A phenylalanine on a surface helix is the most distinctive residue of this site: side chains from both chains of the antibody gather around it. The helix belongs to a RidA family protein, from a family best known for clearing reactive enamine and imine intermediates. The binder is an antibody Fv. Every structure and every outcome described here was computed, not measured in a laboratory, so whether any of these designs truly binds is unknown.

Target, RidA family protein: MTHALINPDGLHDPVPFGYSHTAVVPAGTELVLIAGQYGSGPDGAVVSTDFTEQVKQAFFNVGVALAAHGLDLGHVVQLRTYVVNHDVSKLGPIAEAVREGWGANPPTQTLIGVASLAAPDVLFEVEALAARP
Starting antibody, heavy chain then light chain: VH: EVQLVESGGGLVKPGGSLKLSCAASGFDFDKARMSWVRQSPEKRLEWVATIGADGSFTYYPDSVKGRFTISRDNAKNTLYLQMSSLRSDDTAIYYCTRHVYYGFILGYWGQGTILTVSS VL: DIVVTQSPKFMSTSAGDRVSITCKARQDIYIYLNWYQQKPGQSPKLLIYRASYRATGVPDRFTGSGSGTDFTLTISSVQSEDVADYFCQQDRNKTVTFGAGTKLELK

Predicted starting complex, target first:
Amino acid sequence: MTHALINPDGLHDPVPFGYSHTAVVPAGTELVLIAGQYGSGPDGAVVSTDFTEQVKQAFFNVGVALAAHGLDLGHVVQLRTYVVNHDVSKLGPIAEAVREGWGANPPTQTLIGVASLAAPDVLFEVEALAARP
Amino acid sequence: EVQLVESGGGLVKPGGSLKLSCAASGFDFDKARMSWVRQSPEKRLEWVATIGADGSFTYYPDSVKGRFTISRDNAKNTLYLQMSSLRSDDTAIYYCTRHVYYGFILGYWGQGTILTVSS
Amino acid sequence: DIVVTQSPKFMSTSAGDRVSITCKARQDIYIYLNWYQQKPGQSPKLLIYRASYRATGVPDRFTGSGSGTDFTLTISSVQSEDVADYFCQQDRNKTVTFGAGTKLELK
């Protein structure tokens, strides 16, 4: 195990919300930084106008980026999610995508509502930090 | 290179039990989601069980739920399938598989181990 | 469960021919469809994922296309090593189902 997830007793239980409070990465661990991924297809255009489909494709693209370095979803220690015009209806699709990828031991995460992303049809973006043991 | 080697198949009578093993190497086993998929004598493929990288979640189709248990020992790089209440229609080749990317995409498959359920 | 139906079940062709295998889903699965190749005496091998992405090491003659309910695997110029069974598999929801397979042979 290259990193440990710790949820201190003094903080609320974050796992039902799709994240962990802290991750410890040992000294000397190689870090793989993954630029923000949006719901792009091979030509760079978004694959759908639907928010949930863009979320699924963005996480798929994180998986492709990991695979280029011989890594799997379990190597991710931190996520940052960016949601255009965030409201509470967006939480469910994101939490389900994280649960599908990581189950009961999700990475740390910050969700950030933004006015827009790089293009007007991009509704969601996720960046990741991974640790290679 | 990624290697998945199944073992533990054999001949079992209906109602019997058997535990399959899959030895994994060439990747960080404890970081990867794994599944069992079986192939009937008619060559039909059927998903049997999925387990998360840390073992925190498992999924089963209704056809095996309650009879089969997927598990993993990450210290030994080994995936398991405990099968009980076996029926003749459980006869198949059982493949150990490693997921890739995101979702249910089976990038690597073992050679399979044969289970025959017959009286 | 989302049923996927492959056609044809069996195909006999000549080397160099262009062939297509179809997979139809009973309901919209968007692009959540994968293709596997199983050569005689071997285990299945990932060929195409997410409808159109080629797996590592898969030759350019294999292309996947489609979305929604209708998907196609095309082999632009069949080679002798392409003799195999081909399976589609969907994973749109938490259910996972495979097509019944298509056997490709050379004349």

Residues are numbered sequentially along each chain as shown, not by an antibody numbering scheme. The central phenylalanine is the target's F60. In the starting model, heavy-chain Y101, Y102 and I105 packed on it from one side, and light-chain Y49, R50 and Y53 from the other. Around this greasy center lay a charged and polar rim, where heavy-chain R98 paired with the target's D72, light-chain R92 with E53, and light-chain K94 with E96. Heavy-chain D54 and S56 hydrogen-bonded to the loop holding A104 and N105. Each design below was compared with the parent sequence, meaning the best design up to that point, which at the outset was the starting antibody.

The first design carried one light-chain swap, Y to W at position 53. Computed against the parent sequence, it was negative for predicted binding, so the parent was kept. In the parent, this CDR-L2 tyrosine packed on the target's P42 and F60 and hydrogen-bonded to Q57. The tryptophan kept the packing and added V64, but lost the hydrogen bond. The likely reason is that extra aromatic surface did not repay the lost polar contact.

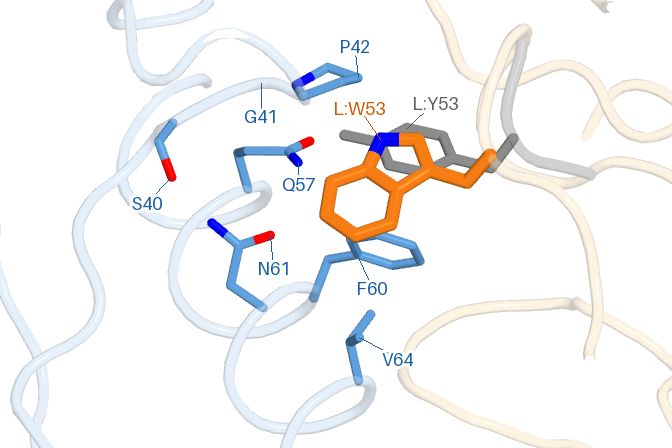
Light-chain Y to W at position 53, with the old side chain in gray, the new one in orange and target residues, including P42, Q57, F60 and V64, in blue. Dashes in these pictures mark polar contacts in a single prediction; the discussion ignores those that don't recur across predictions.

The next design combined three heavy-chain swaps: S to D at position 56, F to E at position 57 and Y to L at position 101. Together they were predicted to leave the antibody's hold on the target far looser than the parent's, and none was carried forward. In the parent, S56 hydrogen-bonded to the backbone of the target's A104, F57 packed on G103, and Y101 lay against F60, G63, V64 and A67. The model of the new design was too uncertain for its contacts to be read, so the loss cannot be assigned to any one swap.

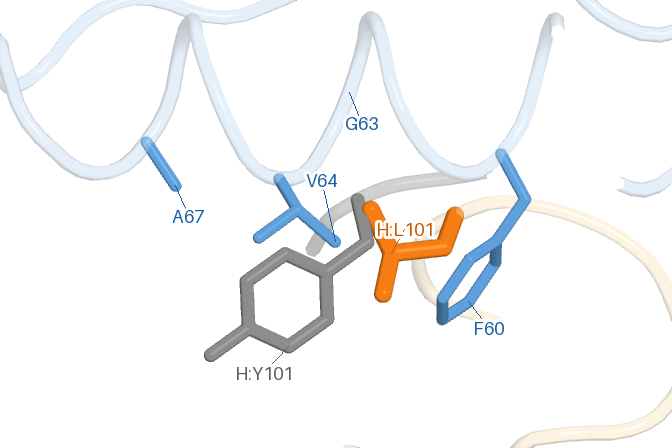
Heavy-chain Y to L at position 101, beside the target's F60, G63, V64 and A67.

Then came a light-chain swap in CDR-L1, Y to E at position 32. Scoring suggested better binding to the target than the parent's, and the design became the new parent. The tyrosine had packed on and hydrogen-bonded to the target's E53. The glutamate sat near that same acid, an unfavorable pairing of like charges, but formed a salt bridge with K56. That new attraction may have outweighed the repulsion.

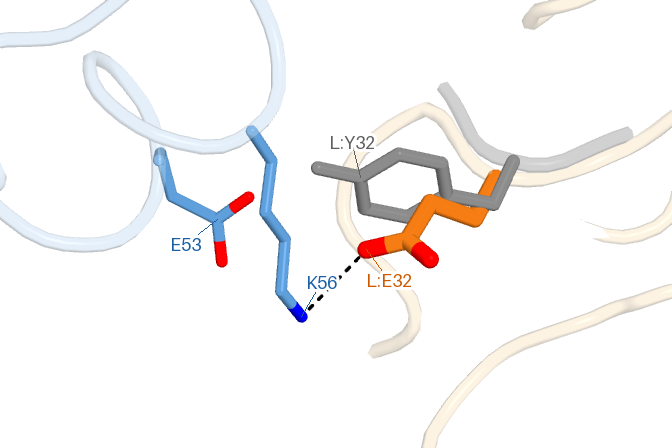
Light-chain Y to E at position 32, beside the target's E53 and K56.

On this parent, heavy-chain position 31 in CDR-H1 was changed from K to A. Computed against the parent sequence, the swap was flat for predicted binding, and the parent stayed. The lysine's hydrogen bond to the target's T2 disappeared, while the contacts with G74 and H75 remained, among them a hydrogen bond between the two backbones. A backbone bond does not need the lysine side chain, which probably explains why so little changed.

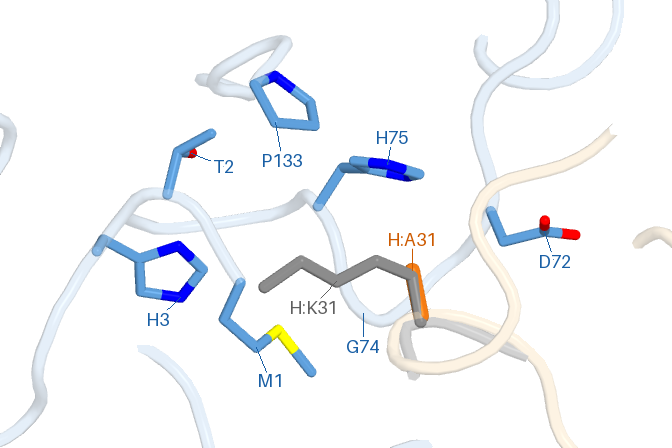
Heavy-chain K to A at position 31, near the target's M1, T2, G74 and H75.

Another design changed heavy-chain position 101 alone, from Y to Q. The swap was predicted to leave the hold on the target far looser than before, and it was dropped. The tyrosine, in CDR-H3, packed on the target's F60, G63, V64 and A67. No dependable model of the glutamine version emerged, so its contacts are unknown. Still, a polar, non-aromatic side chain is a poor match for such a greasy surface, a plausible reason for the loss.

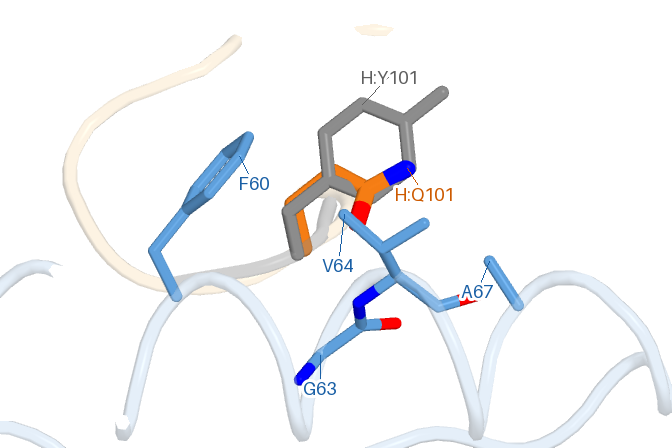
Heavy-chain Y to Q at position 101, beside the target's F60, G63, V64 and A67.

Four swaps were then made together: heavy-chain K to A at position 31, A to S at 32 and F to D at 57, with light-chain R to K at 92. Scoring suggested better binding than the parent's, and all four were carried forward. A31 kept its backbone bond to the target's G74. S32 gained a hydrogen bond to D72, where alanine had only packed. F57 had packed on W102 and G103; D57 hydrogen-bonded to the backbone of A104. K92 kept the salt bridge with E53. Elsewhere, heavy-chain R33 gained a salt bridge with E100, while light-chain K94 lost its own with E96. Since K31A alone had been flat, the gain may lie with the other swaps, but nothing separates them.

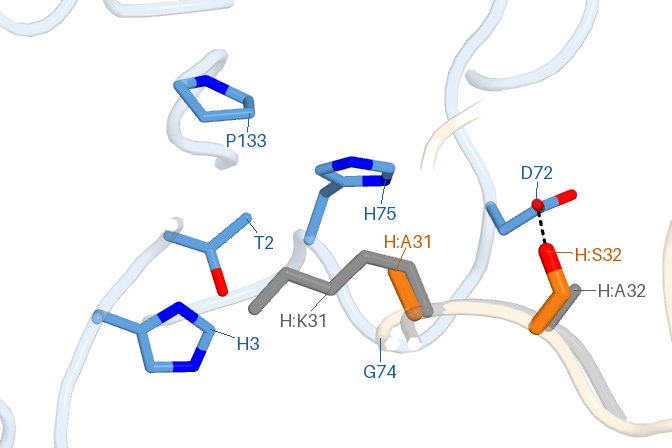
Heavy-chain K to A at position 31 and A to S at position 32, near the target's T2, D72, G74 and H75.

The following design also held four swaps: heavy-chain Y to L at position 101 and Y to F at 102, and light-chain Y to S at 30 and E to Y at 32. Computed against the parent sequence, it was strongly negative for predicted binding, and the parent was retained. L101 kept only G63 of the target surface Y101 had covered. F102 still packed on F59 and F60 but lost the hydrogen bond to the backbone of A97. S30 made no steady contact, whereas Y30 had reached E53 and the backbone of V47. Y32 hydrogen-bonded to E53. The whole antibody also shifted on the target, so the blame is shared; shrunken greasy contact is one likely part of it.

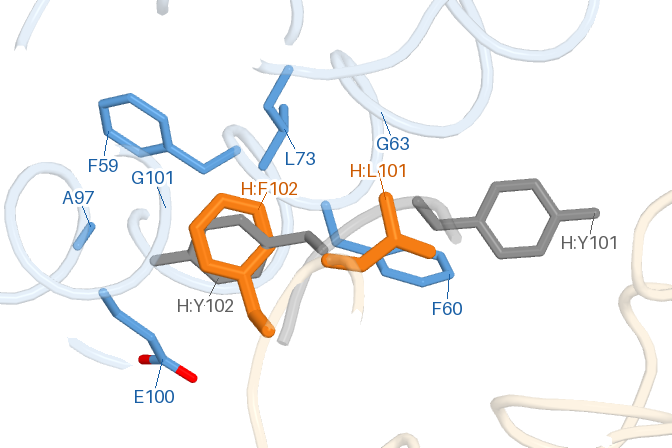
Heavy-chain Y to L at position 101 and Y to F at position 102, among the target's F59, F60, G63, L73 and A97.

Next, heavy-chain position 33 went from R to F and position 102 from Y to I, while light-chain position 50 went from R to G. The trio was predicted to leave the hold much looser than the parent's, and it was set aside. F33 packed on the target's E100 but could not replace the arginine's salt bridge with it. I102 kept F59 and F60 and lost A97, E100 and G101. G50 gave up the arginine's hydrogen bond to Q57 and nearly all contact with F60. The pose moved again, and the three effects cannot be separated.

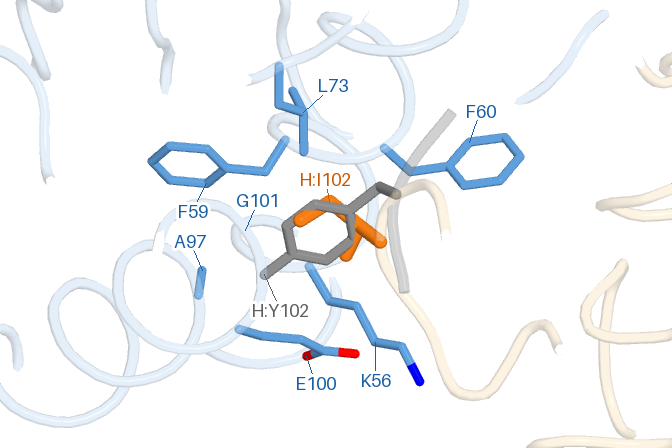
Heavy-chain Y to I at position 102, among the target's F59, F60, L73, A97 and E100.

A single light-chain swap followed, I to N at position 31 in CDR-L1. Scoring suggested better binding than the parent's, and N31 was carried forward. The isoleucine had made only marginal contact with the target's Q57; the asparagine hydrogen-bonded to it. A polar side chain facing a polar partner is the probable source of the gain.

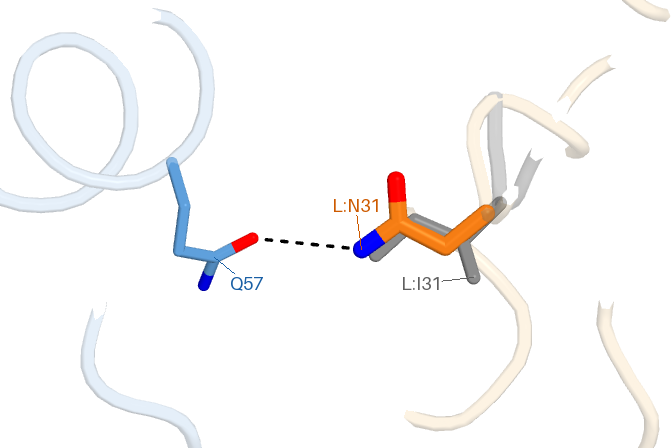
Light-chain I to N at position 31, beside the target's Q57.

Three swaps came next: heavy-chain R to D at position 33 and H to N at 99, and light-chain E to Y at 32, restoring the original tyrosine. Computed against the parent sequence, the set was positive for predicted binding, and it became the new parent. D33 lost the arginine's bonds to the target's E100, and N99 made no steady contact where H99 had made little. Y32 again packed on and hydrogen-bonded to E53. Heavy-chain D54 gained hydrogen bonds to the backbone of A104 and N105, and S56 one to the backbone of A104. These may have repaid the losses, but the contacts do not show which swap mattered.

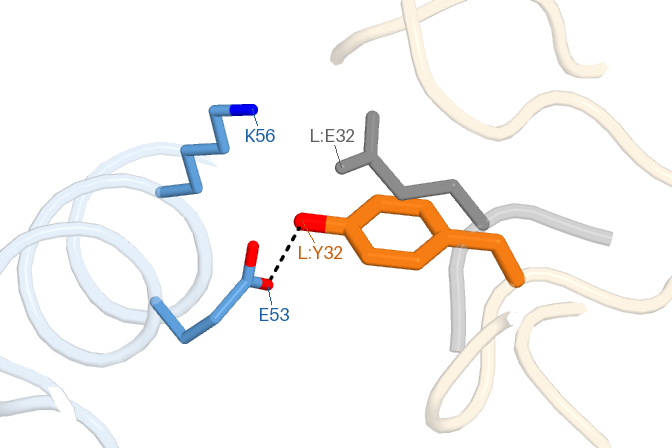
Light-chain E to Y at position 32, beside the target's E53 and K56.

Light-chain position 94, in CDR-L3, was then changed from K to R. The swap was predicted to leave the hold on the target as it was, and the parent was kept. The lysine paired with the target's E96 and packed on E100; the arginine packed on and paired with E100 instead. One positive charge still met one acid, which may be why the outcome barely moved.

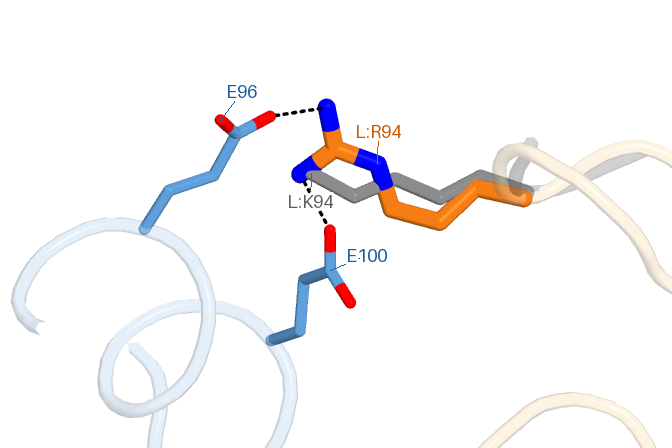
Light-chain K to R at position 94, beside the target's E96 and E100.

Heavy-chain position 57, in CDR-H2, was changed from D to E. Scoring suggested unchanged binding, and D57 stayed. The aspartate formed a salt bridge with the target's R99, whereas the glutamate only packed on it. Both carry the same negative charge, so its presence near R99 may matter more than the exact pairing.

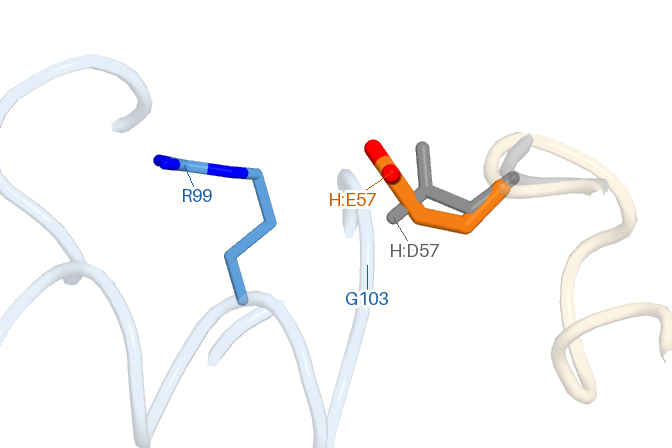
Heavy-chain D to E at position 57, near the target's R99 and G103.

The design after that joined heavy-chain D to N at position 28, A to S at 31 and Y to Q at 102 with light-chain K to R at 94. Computed against the parent sequence, it was strongly negative for predicted binding, and nothing was carried forward. N28 and S31 made no steady contact, where D28 had bonded to the target's H75 and A31 had packed on G74. Q102 hydrogen-bonded to the backbone of F60 but packed only on L73, losing the broad contact of the tyrosine. K94R had been flat alone, so the damage more likely came from the heavy chain, though its three swaps were not separated.

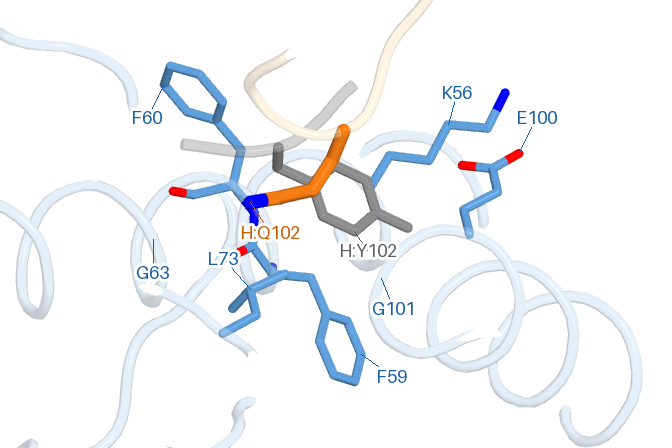
Heavy-chain Y to Q at position 102, among the target's K56, F59, F60, L73 and E100.

One more design changed heavy-chain position 102 alone, from Y to F. The swap was predicted to leave the hold far looser than the parent's, and Y102 was kept. The phenylalanine still packed on the target's F59, F60, L73, E100 and G101, but lost the hydrogen bond to the backbone of A97. Heavy-chain D28 also lost H75. Phenylalanine is tyrosine without its hydroxyl, so that one polar group probably matters greatly here.

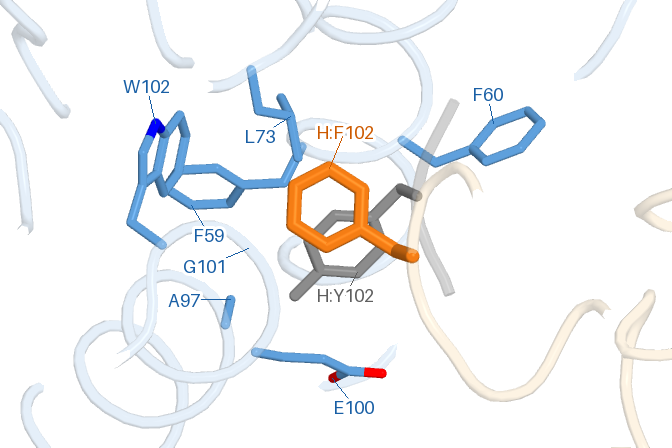
Heavy-chain Y to F at position 102, among the target's F59, F60, L73, A97 and E100.

The overall best was therefore the design that brought in heavy-chain D33 and N99 and restored light-chain Y32. It was predicted to bind far better than the starting antibody, from which it differs by heavy-chain K31A, A32S, R33D, F57D and H99N, and light-chain I31N and R92K.

Final design, heavy chain then light chain: VH: EVQLVESGGGLVKPGGSLKLSCAASGFDFDASDMSWVRQSPEKRLEWVATIGADGSDTYYPDSVKGRFTISRDNAKNTLYLQMSSLRSDDTAIYYCTRNVYYGFILGYWGQGTILTVSS VL: DIVVTQSPKFMSTSAGDRVSITCKARQDIYNYLNWYQQKPGQSPKLLIYRASYRATGVPDRFTGSGSGTDFTLTISSVQSEDVADYFCQQDKNKTVTFGAGTKLELK

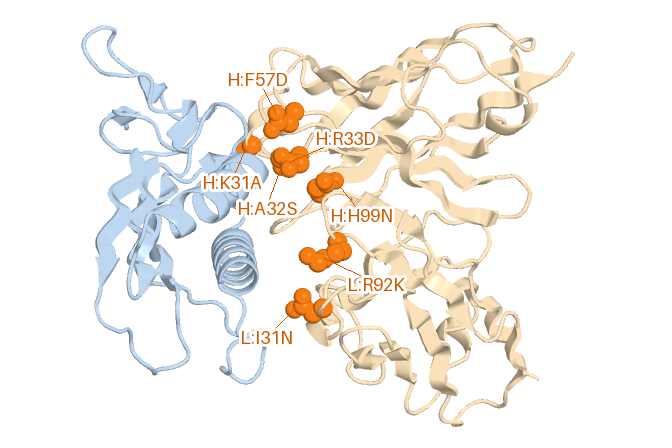
The whole final complex, with the target in pale blue, the antibody in pale orange and the side chains that differ from the start as orange spheres.

What this target wants, as far as the predictions show, is an aromatic center with a matched polar rim. They favor tyrosine at heavy-chain 101, against F60, G63, V64 and A67, and tyrosine at heavy-chain 102, where both the ring and the hydroxyl appear to count. Glutamine at 101 and phenylalanine at 102 each fared far worse alone, and leucine and isoleucine appeared only in losing combinations. At light-chain 53, tyrosine is favored over the larger tryptophan. At light-chain 31, asparagine suits Q57 better than isoleucine.

On the rim, charge should answer charge: a basic residue at light-chain 94 facing E96 and E100, with lysine and arginine equivalent, and an acid at heavy-chain 57 near R99, with aspartate and glutamate equivalent. Lysine at light-chain 92 and serine at heavy-chain 32 came in with a winning group, so their separate worth is unproven. Light-chain 32 accepted both tyrosine and glutamate, and heavy-chain 31 did not need its lysine. Heavy-chain D54, S56 and R98 make fitting polar contacts, but were never tested alone. What the predictions most clearly advise against is trimming or polarizing the two central tyrosines for the sake of changes at the rim.